Shaping a nanobody against a Corallococcus HEAT repeat protein

A proline stands in a short loop between two helices, with three of the starting nanobody's side chains gathered around it. It belongs to our target, a HEAT repeat domain-containing protein from an unclassified Corallococcus, of which this sequence may be just one domain. All structures and outcomes here are computed, and none has been checked by experiment.

The target: MEALASSDNNRIRDALVRWALSSEDWRPVQAECLRLLAHPDAGLRGVAAISLSHLARIHRTLDRKEVTEALQALASDPEMGGQAEMALDDIRLFIPTATAE

The starting nanobody: QVQLVESGGGLVQAGGSLRLSCAASGFTLSTHILWWYRQAPGKEREWVAAILPKVGIPWYADSVKGRFTISRDNAKNTVYLQMNSLKPEDTAVYYCNVKERLSKYGSADYWGQGTQVTVSA

Predicted complex (target, then binder):
Amino acid sequence: MEALASSDNNRIRDALVRWALSSEDWRPVQAECLRLLAHPDAGLRGVAAISLSHLARIHRTLDRKEVTEALQALASDPEMGGQAEMALDDIRLFIPTATAE
Amino acid sequence: QVQLVESGGGLVQAGGSLRLSCAASGFTLSTHILWWYRQAPGKEREWVAAILPKVGIPWYADSVKGRFTISRDNAKNTVYLQMNSLKPEDTAVYYCNVKERLSKYGSADYWGQGTQVTVSA
């Protein structure tokens, strides 16, 4: 049973990435990614950030304010801060800002 | 200068409730993920709950879902853990935790001194 729990996290990671890469609707994928950004398993936090990058690249839109705020918090994460910073960079690259900075 | 201070622990009978507080000074909780952990004597520290800043999305360990609620008051720079339907197995010292990434090779991990929760049968 304990081995199955570890396999379940790996399966969740793989499933989230496949969903982010294949889904036509970004909204449910974004919602799951946001929930997983505070997960105790660092791998799930990291894959959530990576999947948000995929959404930004593929769909060129998402809920920018909400996602940016969540990723900025993850940027303080010792294990996954780098992944959070990469996702923030991808959002800026692929999704136009509504206003000039 | 950075401090986290837990409070609100105590002795309560099974089925009872307590509200824990984690107050911060020296930094702003509203820009960081806050984790609650607990540790029973002789056991490893275990994660209990977390809350994302601003958006306020909470995450709970399976053992406390439906019984514990995490919330924040940004004006007081404080996060709360409302614990309802307490069980003897919830007995532990409860800690709040904030993590800070300093560099590729370094980090800061801020913990309070903890607050004791004891649930009697």

Numbering runs sequentially along each chain, with no antibody scheme. The proline is the target's P78, touched by the binder's CDR3 residues K99, R101 and S107. R101 also lies along the target's S76, D77 and G81, makes a backbone-to-backbone hydrogen bond with S76, and forms a salt bridge with E85. CDR1 and CDR2 cover a neighboring, largely helical surface that includes the target's L34, R35, A38, E69 and A73. Each variant is built on the best design so far, called the reference, and every replacement is in the binder.

L52F/R101N may render the binder far less potent than the reference, by prediction. The binder's L52 rests on the target's A38 and R101 reaches E85, but the variant finds no reliable docking position. Phenylalanine adds bulk, while asparagine gives up both length and charge, so either could be responsible.

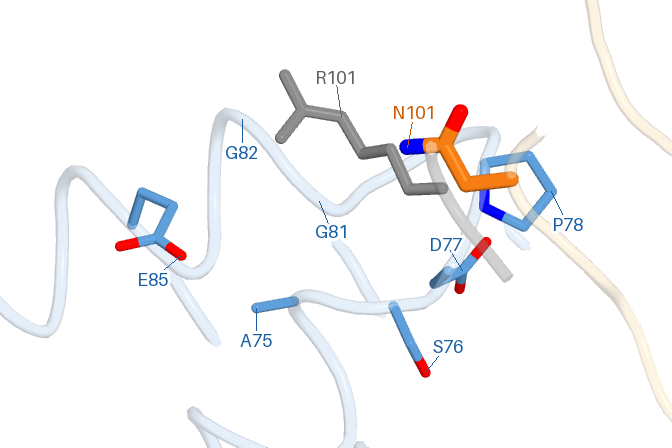
R101N beside the target's S76, P78 and E85, with the old side chain in gray, the new one in orange and target residues in blue. Dashes in these pictures mark polar contacts in a single prediction; some don't hold up in repeat predictions, and the text doesn't count them.

The P53R/E100L form is predicted to grip the target much less tightly. In the reference, P53 lies against the target's A73, and E100 only grazes S76 and P78. Arginine may be too large for that spot, but the variant's placement is too uncertain to tell.

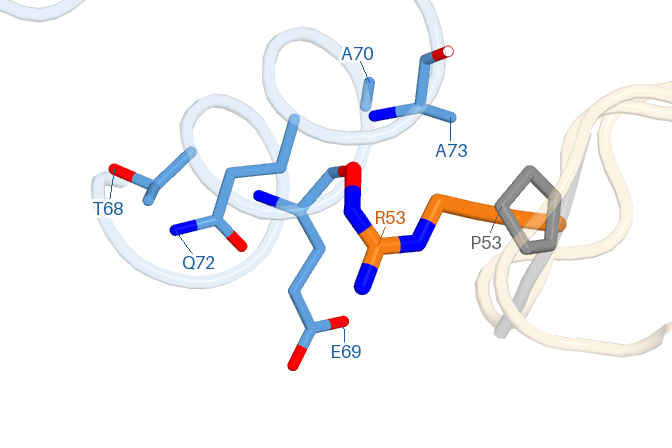
P53R near the target's E69, A70 and A73.

K54N/R101F probably impairs binding severely, according to the model, which cannot settle on a complex. K54 normally leans on the target's E69, and R101 pairs with E85. Both replacements remove a positive charge beside a glutamate, a plausible cost that cannot be divided between them.

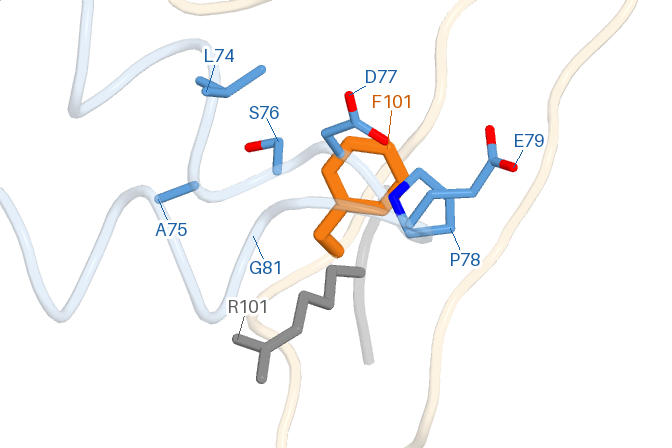
R101F near the target's S76, D77 and P78, with the variant laid onto the earlier design's pose.

The I33T mutation compromises predicted affinity. The binder's I33 spans a nonpolar patch formed by the target's A38, A73 and L74, and with threonine no dependable binding mode emerges. This replacement comes alone, so it suggests that the patch needs more hydrocarbon than a smaller, partly polar residue offers.

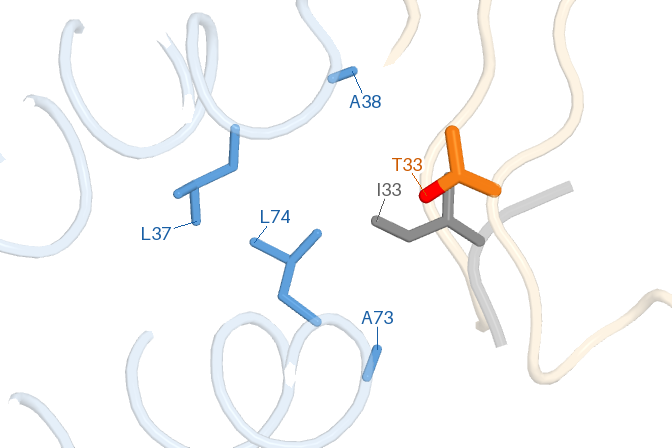
I33T beside the target's L37, A38, A73 and L74.

Against the reference, L52F/K99T likely loses by a wide margin in modelled binding. It alters the residues touching the target's A38 and P78, and leaves no trustworthy structure. Both variants carrying F52 fare badly, hinting at crowding, though shortening K99 could also do the damage here.

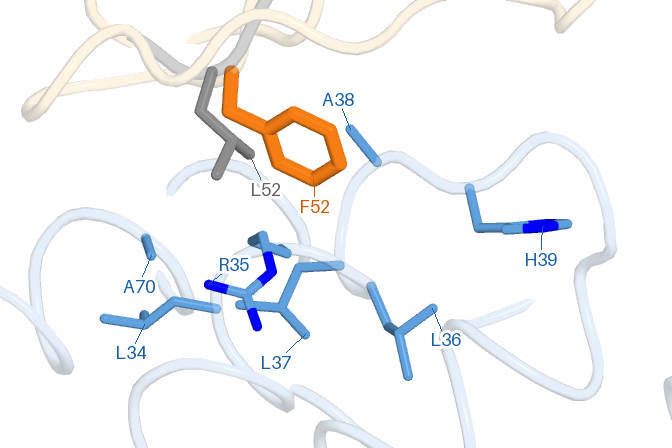
L52F near the target's L34, L37, A38 and A70, with the variant laid onto the earlier design's pose.

P53V may make the binder more potent, the prediction says, and it becomes the reference. Curiously, proline touches the target's A73 while valine keeps no lasting contact at all. The gains appear nearby: the binder's T31 makes a backbone hydrogen bond to the target's S76, H32 settles against that same serine, and L52 reaches L37. Removing proline's backbone constraint perhaps lets the loops seat better.

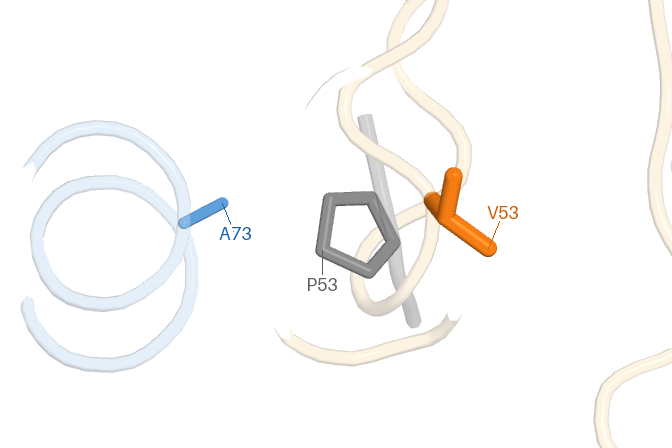
P53V next to the target's A73.

The K104R form is expected to grip the target about as tightly as the reference. Neither lysine nor arginine at this CDR3 position engages the target consistently, so trading one positive side chain for another has little to act on. The reference keeps K104.

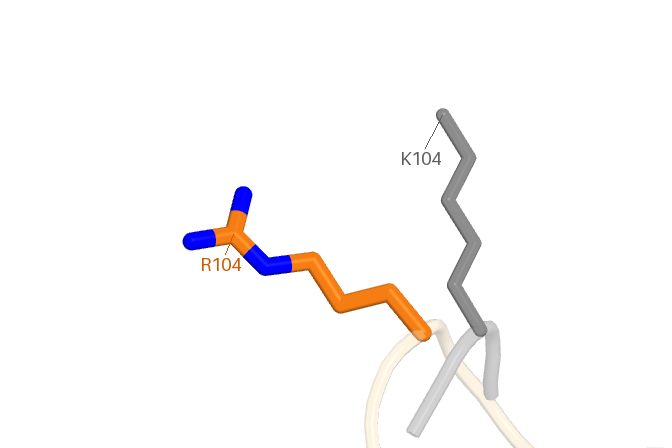
K104R, with no target residue close enough to be drawn.

L52V/E100F probably weakens binding in the model. L52 now touches the target's L37, A38 and A70, whereas the shorter valine retains only A70. Phenylalanine at position 100 merely brushes S76 and P78, as glutamate does. Lost nonpolar packing is the more visible explanation, although the replacements are not tested apart.

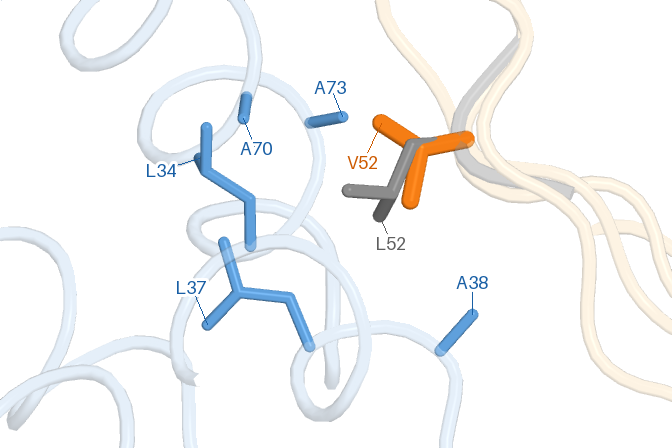
L52V among the target's L37, A38 and A70.

The T31M/R101F mutations sharply reduce computed affinity, and the binder has no convincing placement. In the reference, T31 bonds to the target's S76, while R101 hydrogen-bonds to the backbone of A75 and G81 on top of its original contacts. A phenyl ring can supply neither those side-chain hydrogen bonds nor the salt bridge to E85. Methionine's share is unknown.

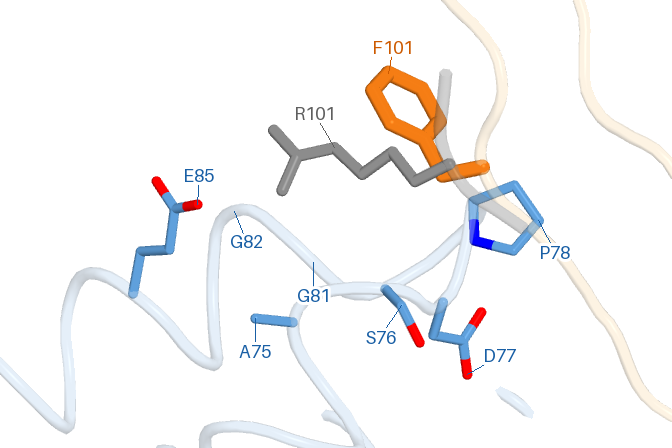
R101F beside the target's A75, S76, G81 and E85.

Set against the reference, I57V/R101D is predicted to lose heavily, again without a credible complex. Valine trims a side chain that rests on the target's L34 and R35. Aspartate brings a negative charge toward the target's D77 and E85, which looks like the harsher change.

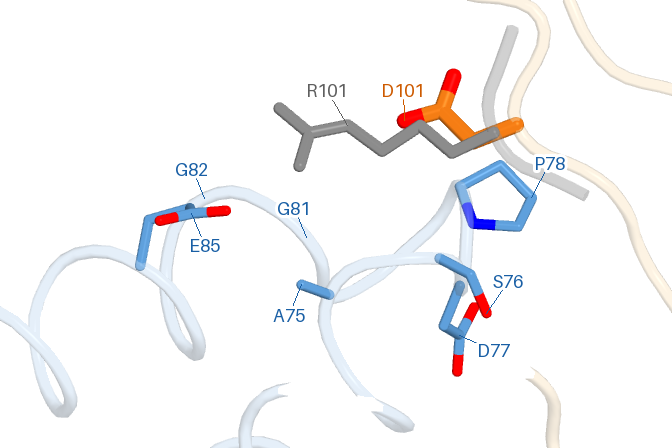
R101D near the target's D77, P78 and E85.

A50Y/E100Y may leave the binder less potent, going by the prediction. A50 touches only the target's A38, while tyrosine adds R35, H39 and P40 and hydrogen-bonds to the R35 backbone. The binder's W35 also gains a bond to the A38 backbone, and Y100 just skims S76. However, the binder's T31 loses its bond to S76, W35 leaves R45, and L52 leaves L37. The added bulk seems to displace useful contacts as it makes new ones.

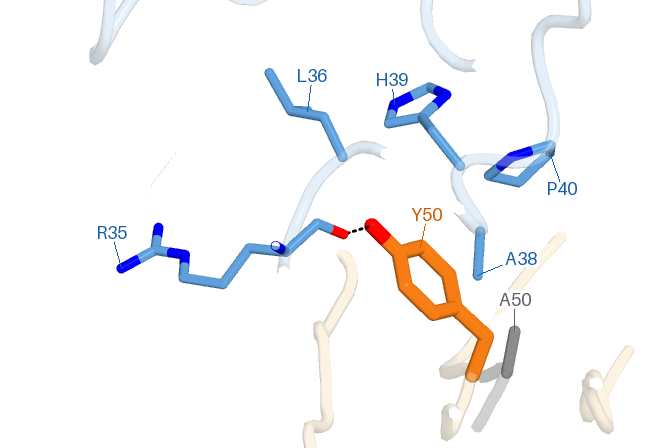
A50Y against the target's R35, A38, H39 and P40.

The I57L/E100D form holds the target far less tightly in the model. Leucine keeps isoleucine's contact with the target's L34 but drops R35, and aspartate stays as marginal to S76 and P78 as glutamate. These small shifts do not explain so large a decline.

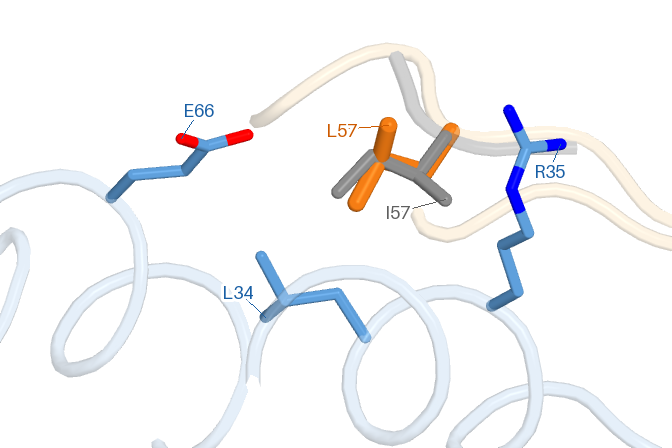
I57L near the target's L34, R35 and E66.

L52I/W59P probably improves binding, as computed, and both replacements carry forward. Isoleucine keeps leucine's contacts with the target's L37, A38 and A70 and extends to A73 and L74. Proline retains R35 and A38 but gives up tryptophan's contacts with L36 and H39, and the binder's R101 loses its bond to the G81 backbone. Isoleucine's branching may suit this nonpolar surface, but the gain belongs to the pair.

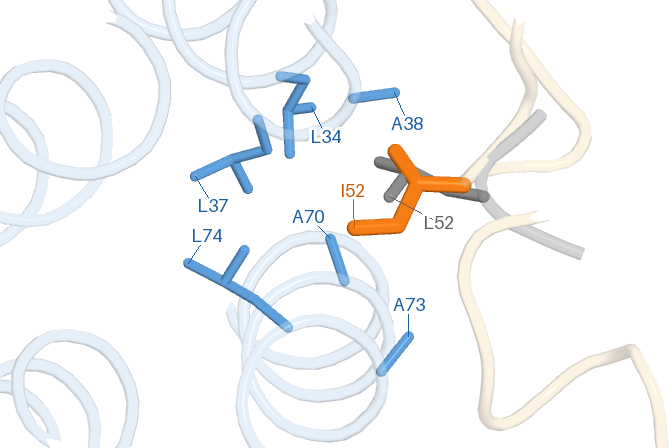
L52I among the target's L37, A38, A70, A73 and L74.

The R101E mutation severely compromises predicted affinity. Glutamate keeps the backbone hydrogen bond and packing with the target's S76, but loses D77, P78, G81 and the salt bridge to E85. The binder's T31 also lets go of S76. Here position 101 changes alone, and the backbone bond proves insufficient. Arginine's reach and positive charge together appear to secure this acidic corner.

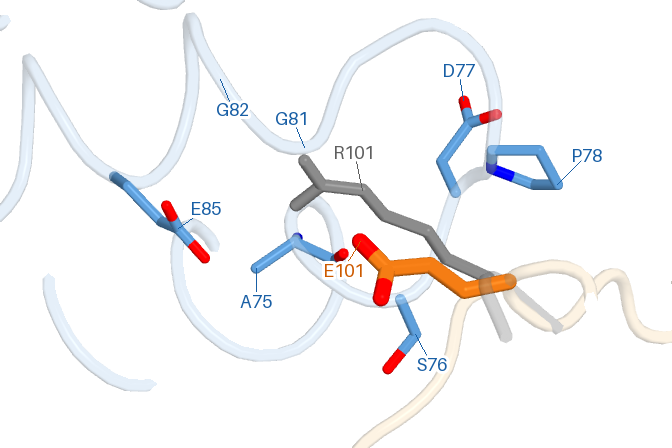
R101E beside the target's S76, D77, P78 and E85.

Compared with the reference, H32Y/P59Q likely wins on modelled binding, and it takes over as the reference. Tyrosine rests on the target's S76 as histidine does. Glutamine turns proline's simple contact with the target's R35 into a hydrogen bond, keeps A38 and adds H39. There are apparent costs: the binder's K65 comes near the similarly charged R35, T31 loses its S76 bond, and I33 and A50 ease away from A38. An amide is a sensible partner for arginine, though tyrosine may contribute too.

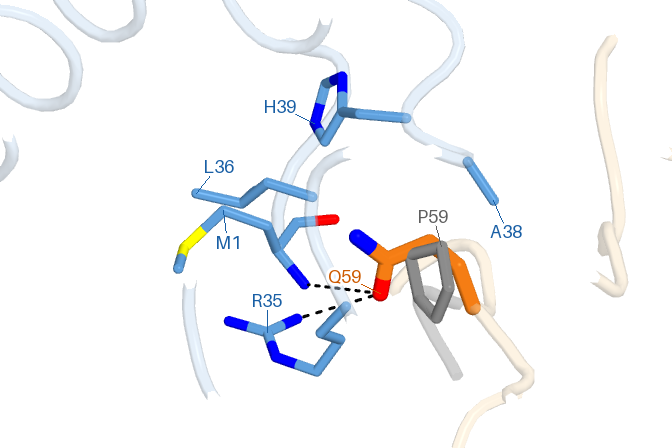
P59Q near the target's R35, A38 and H39.

Y32W/R101N may render the binder much less potent, on the model's estimate. Tryptophan still touches the target's S76. Asparagine preserves the S76 backbone bond and packing on S76 and P78, but loses D77, G81 and the E85 salt bridge, while the binder's V55 slips off E69. The resemblance to R101E points toward the missing arginine, without clearing tryptophan.

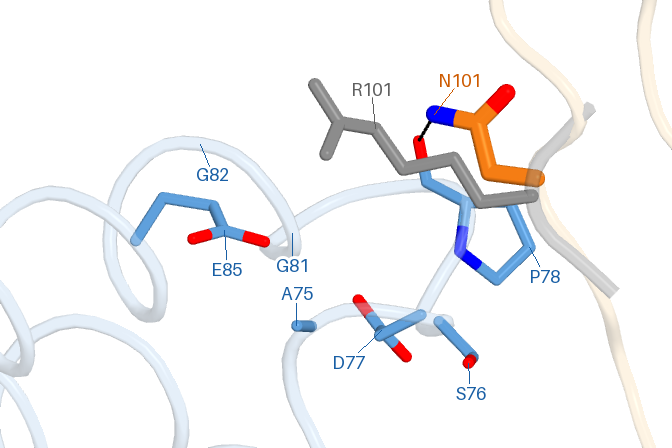
R101N alongside the target's S76, P78, G81 and E85.

The A50M/Q59A form is predicted to grip far less tightly, and no well-defined complex results. A50 only grazes the target's A38, so methionine adds bulk where room may be scarce. Alanine at position 59 cannot make glutamine's hydrogen bond to the target's R35. Either change could unsettle this edge of the site.

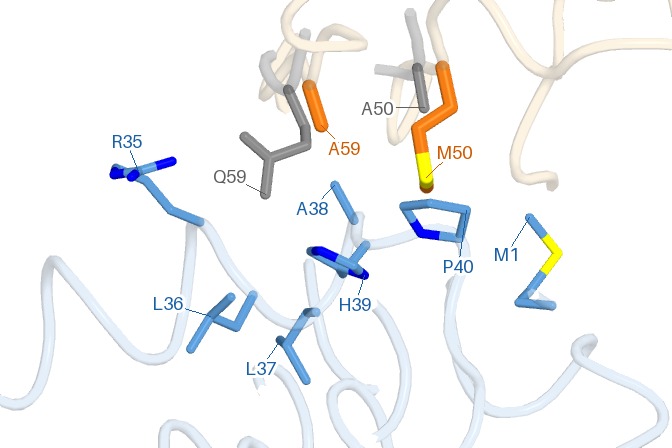
Q59A and A50M near the target's R35, A38, H39 and P40.

The best design overall is therefore the H32Y/P59Q variant, which differs from the start by H32Y/L52I/P53V/W59Q. Its predicted binding is far better than the starting nanobody's, and its interface is modelled with confidence.

The final sequence: QVQLVESGGGLVQAGGSLRLSCAASGFTLSTYILWWYRQAPGKEREWVAAIIVKVGIPQYADSVKGRFTISRDNAKNTVYLQMNSLKPEDTAVYYCNVKERLSKYGSADYWGQGTQVTVSA

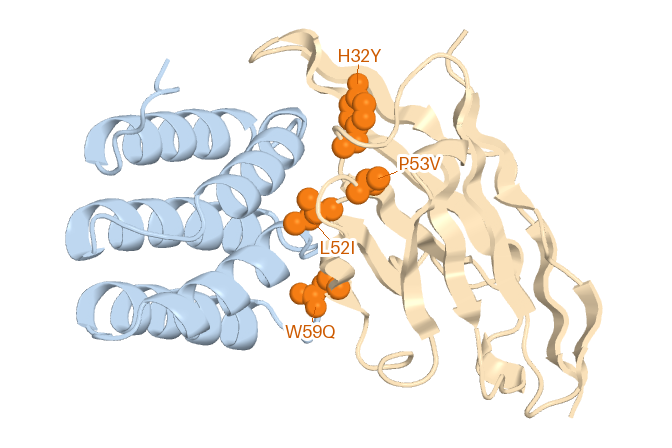
The whole final complex, with the target in pale blue, the binder in pale orange and side chains that differ from the start as orange spheres.

For this target, the predictions most clearly favor arginine at binder position 101, running along the target's S76 to G81 stretch and pairing with E85. Every variant lacking it fares far worse, whether the substitute is acidic, aromatic or a short amide. They also favor branched, nonpolar side chains over the target's L37, A38, A70, A73 and L74, supplied by the binder's I33 and I52. Threonine at 33 is disfavored on its own, while valine and phenylalanine at 52 appear only in losing pairs.

Around that core, the favored design has valine in place of proline at 53, tyrosine at 32 against the target's S76, and a hydrogen-bonding glutamine at 59 facing its R35, though the last two are supported only together. It keeps I57 on the target's L34, K54 and V55 by E69, W35 and W47 by P40, and K99 and S107 on P78. Paired replacements suggest caution with bulk at binder position 50 and with changes to I57 or E100, while arginine for lysine at 104 offers no predicted gain. Above all, the predictions favor preserving the salt bridge and the nonpolar packing over adding larger side chains simply to touch more of the target.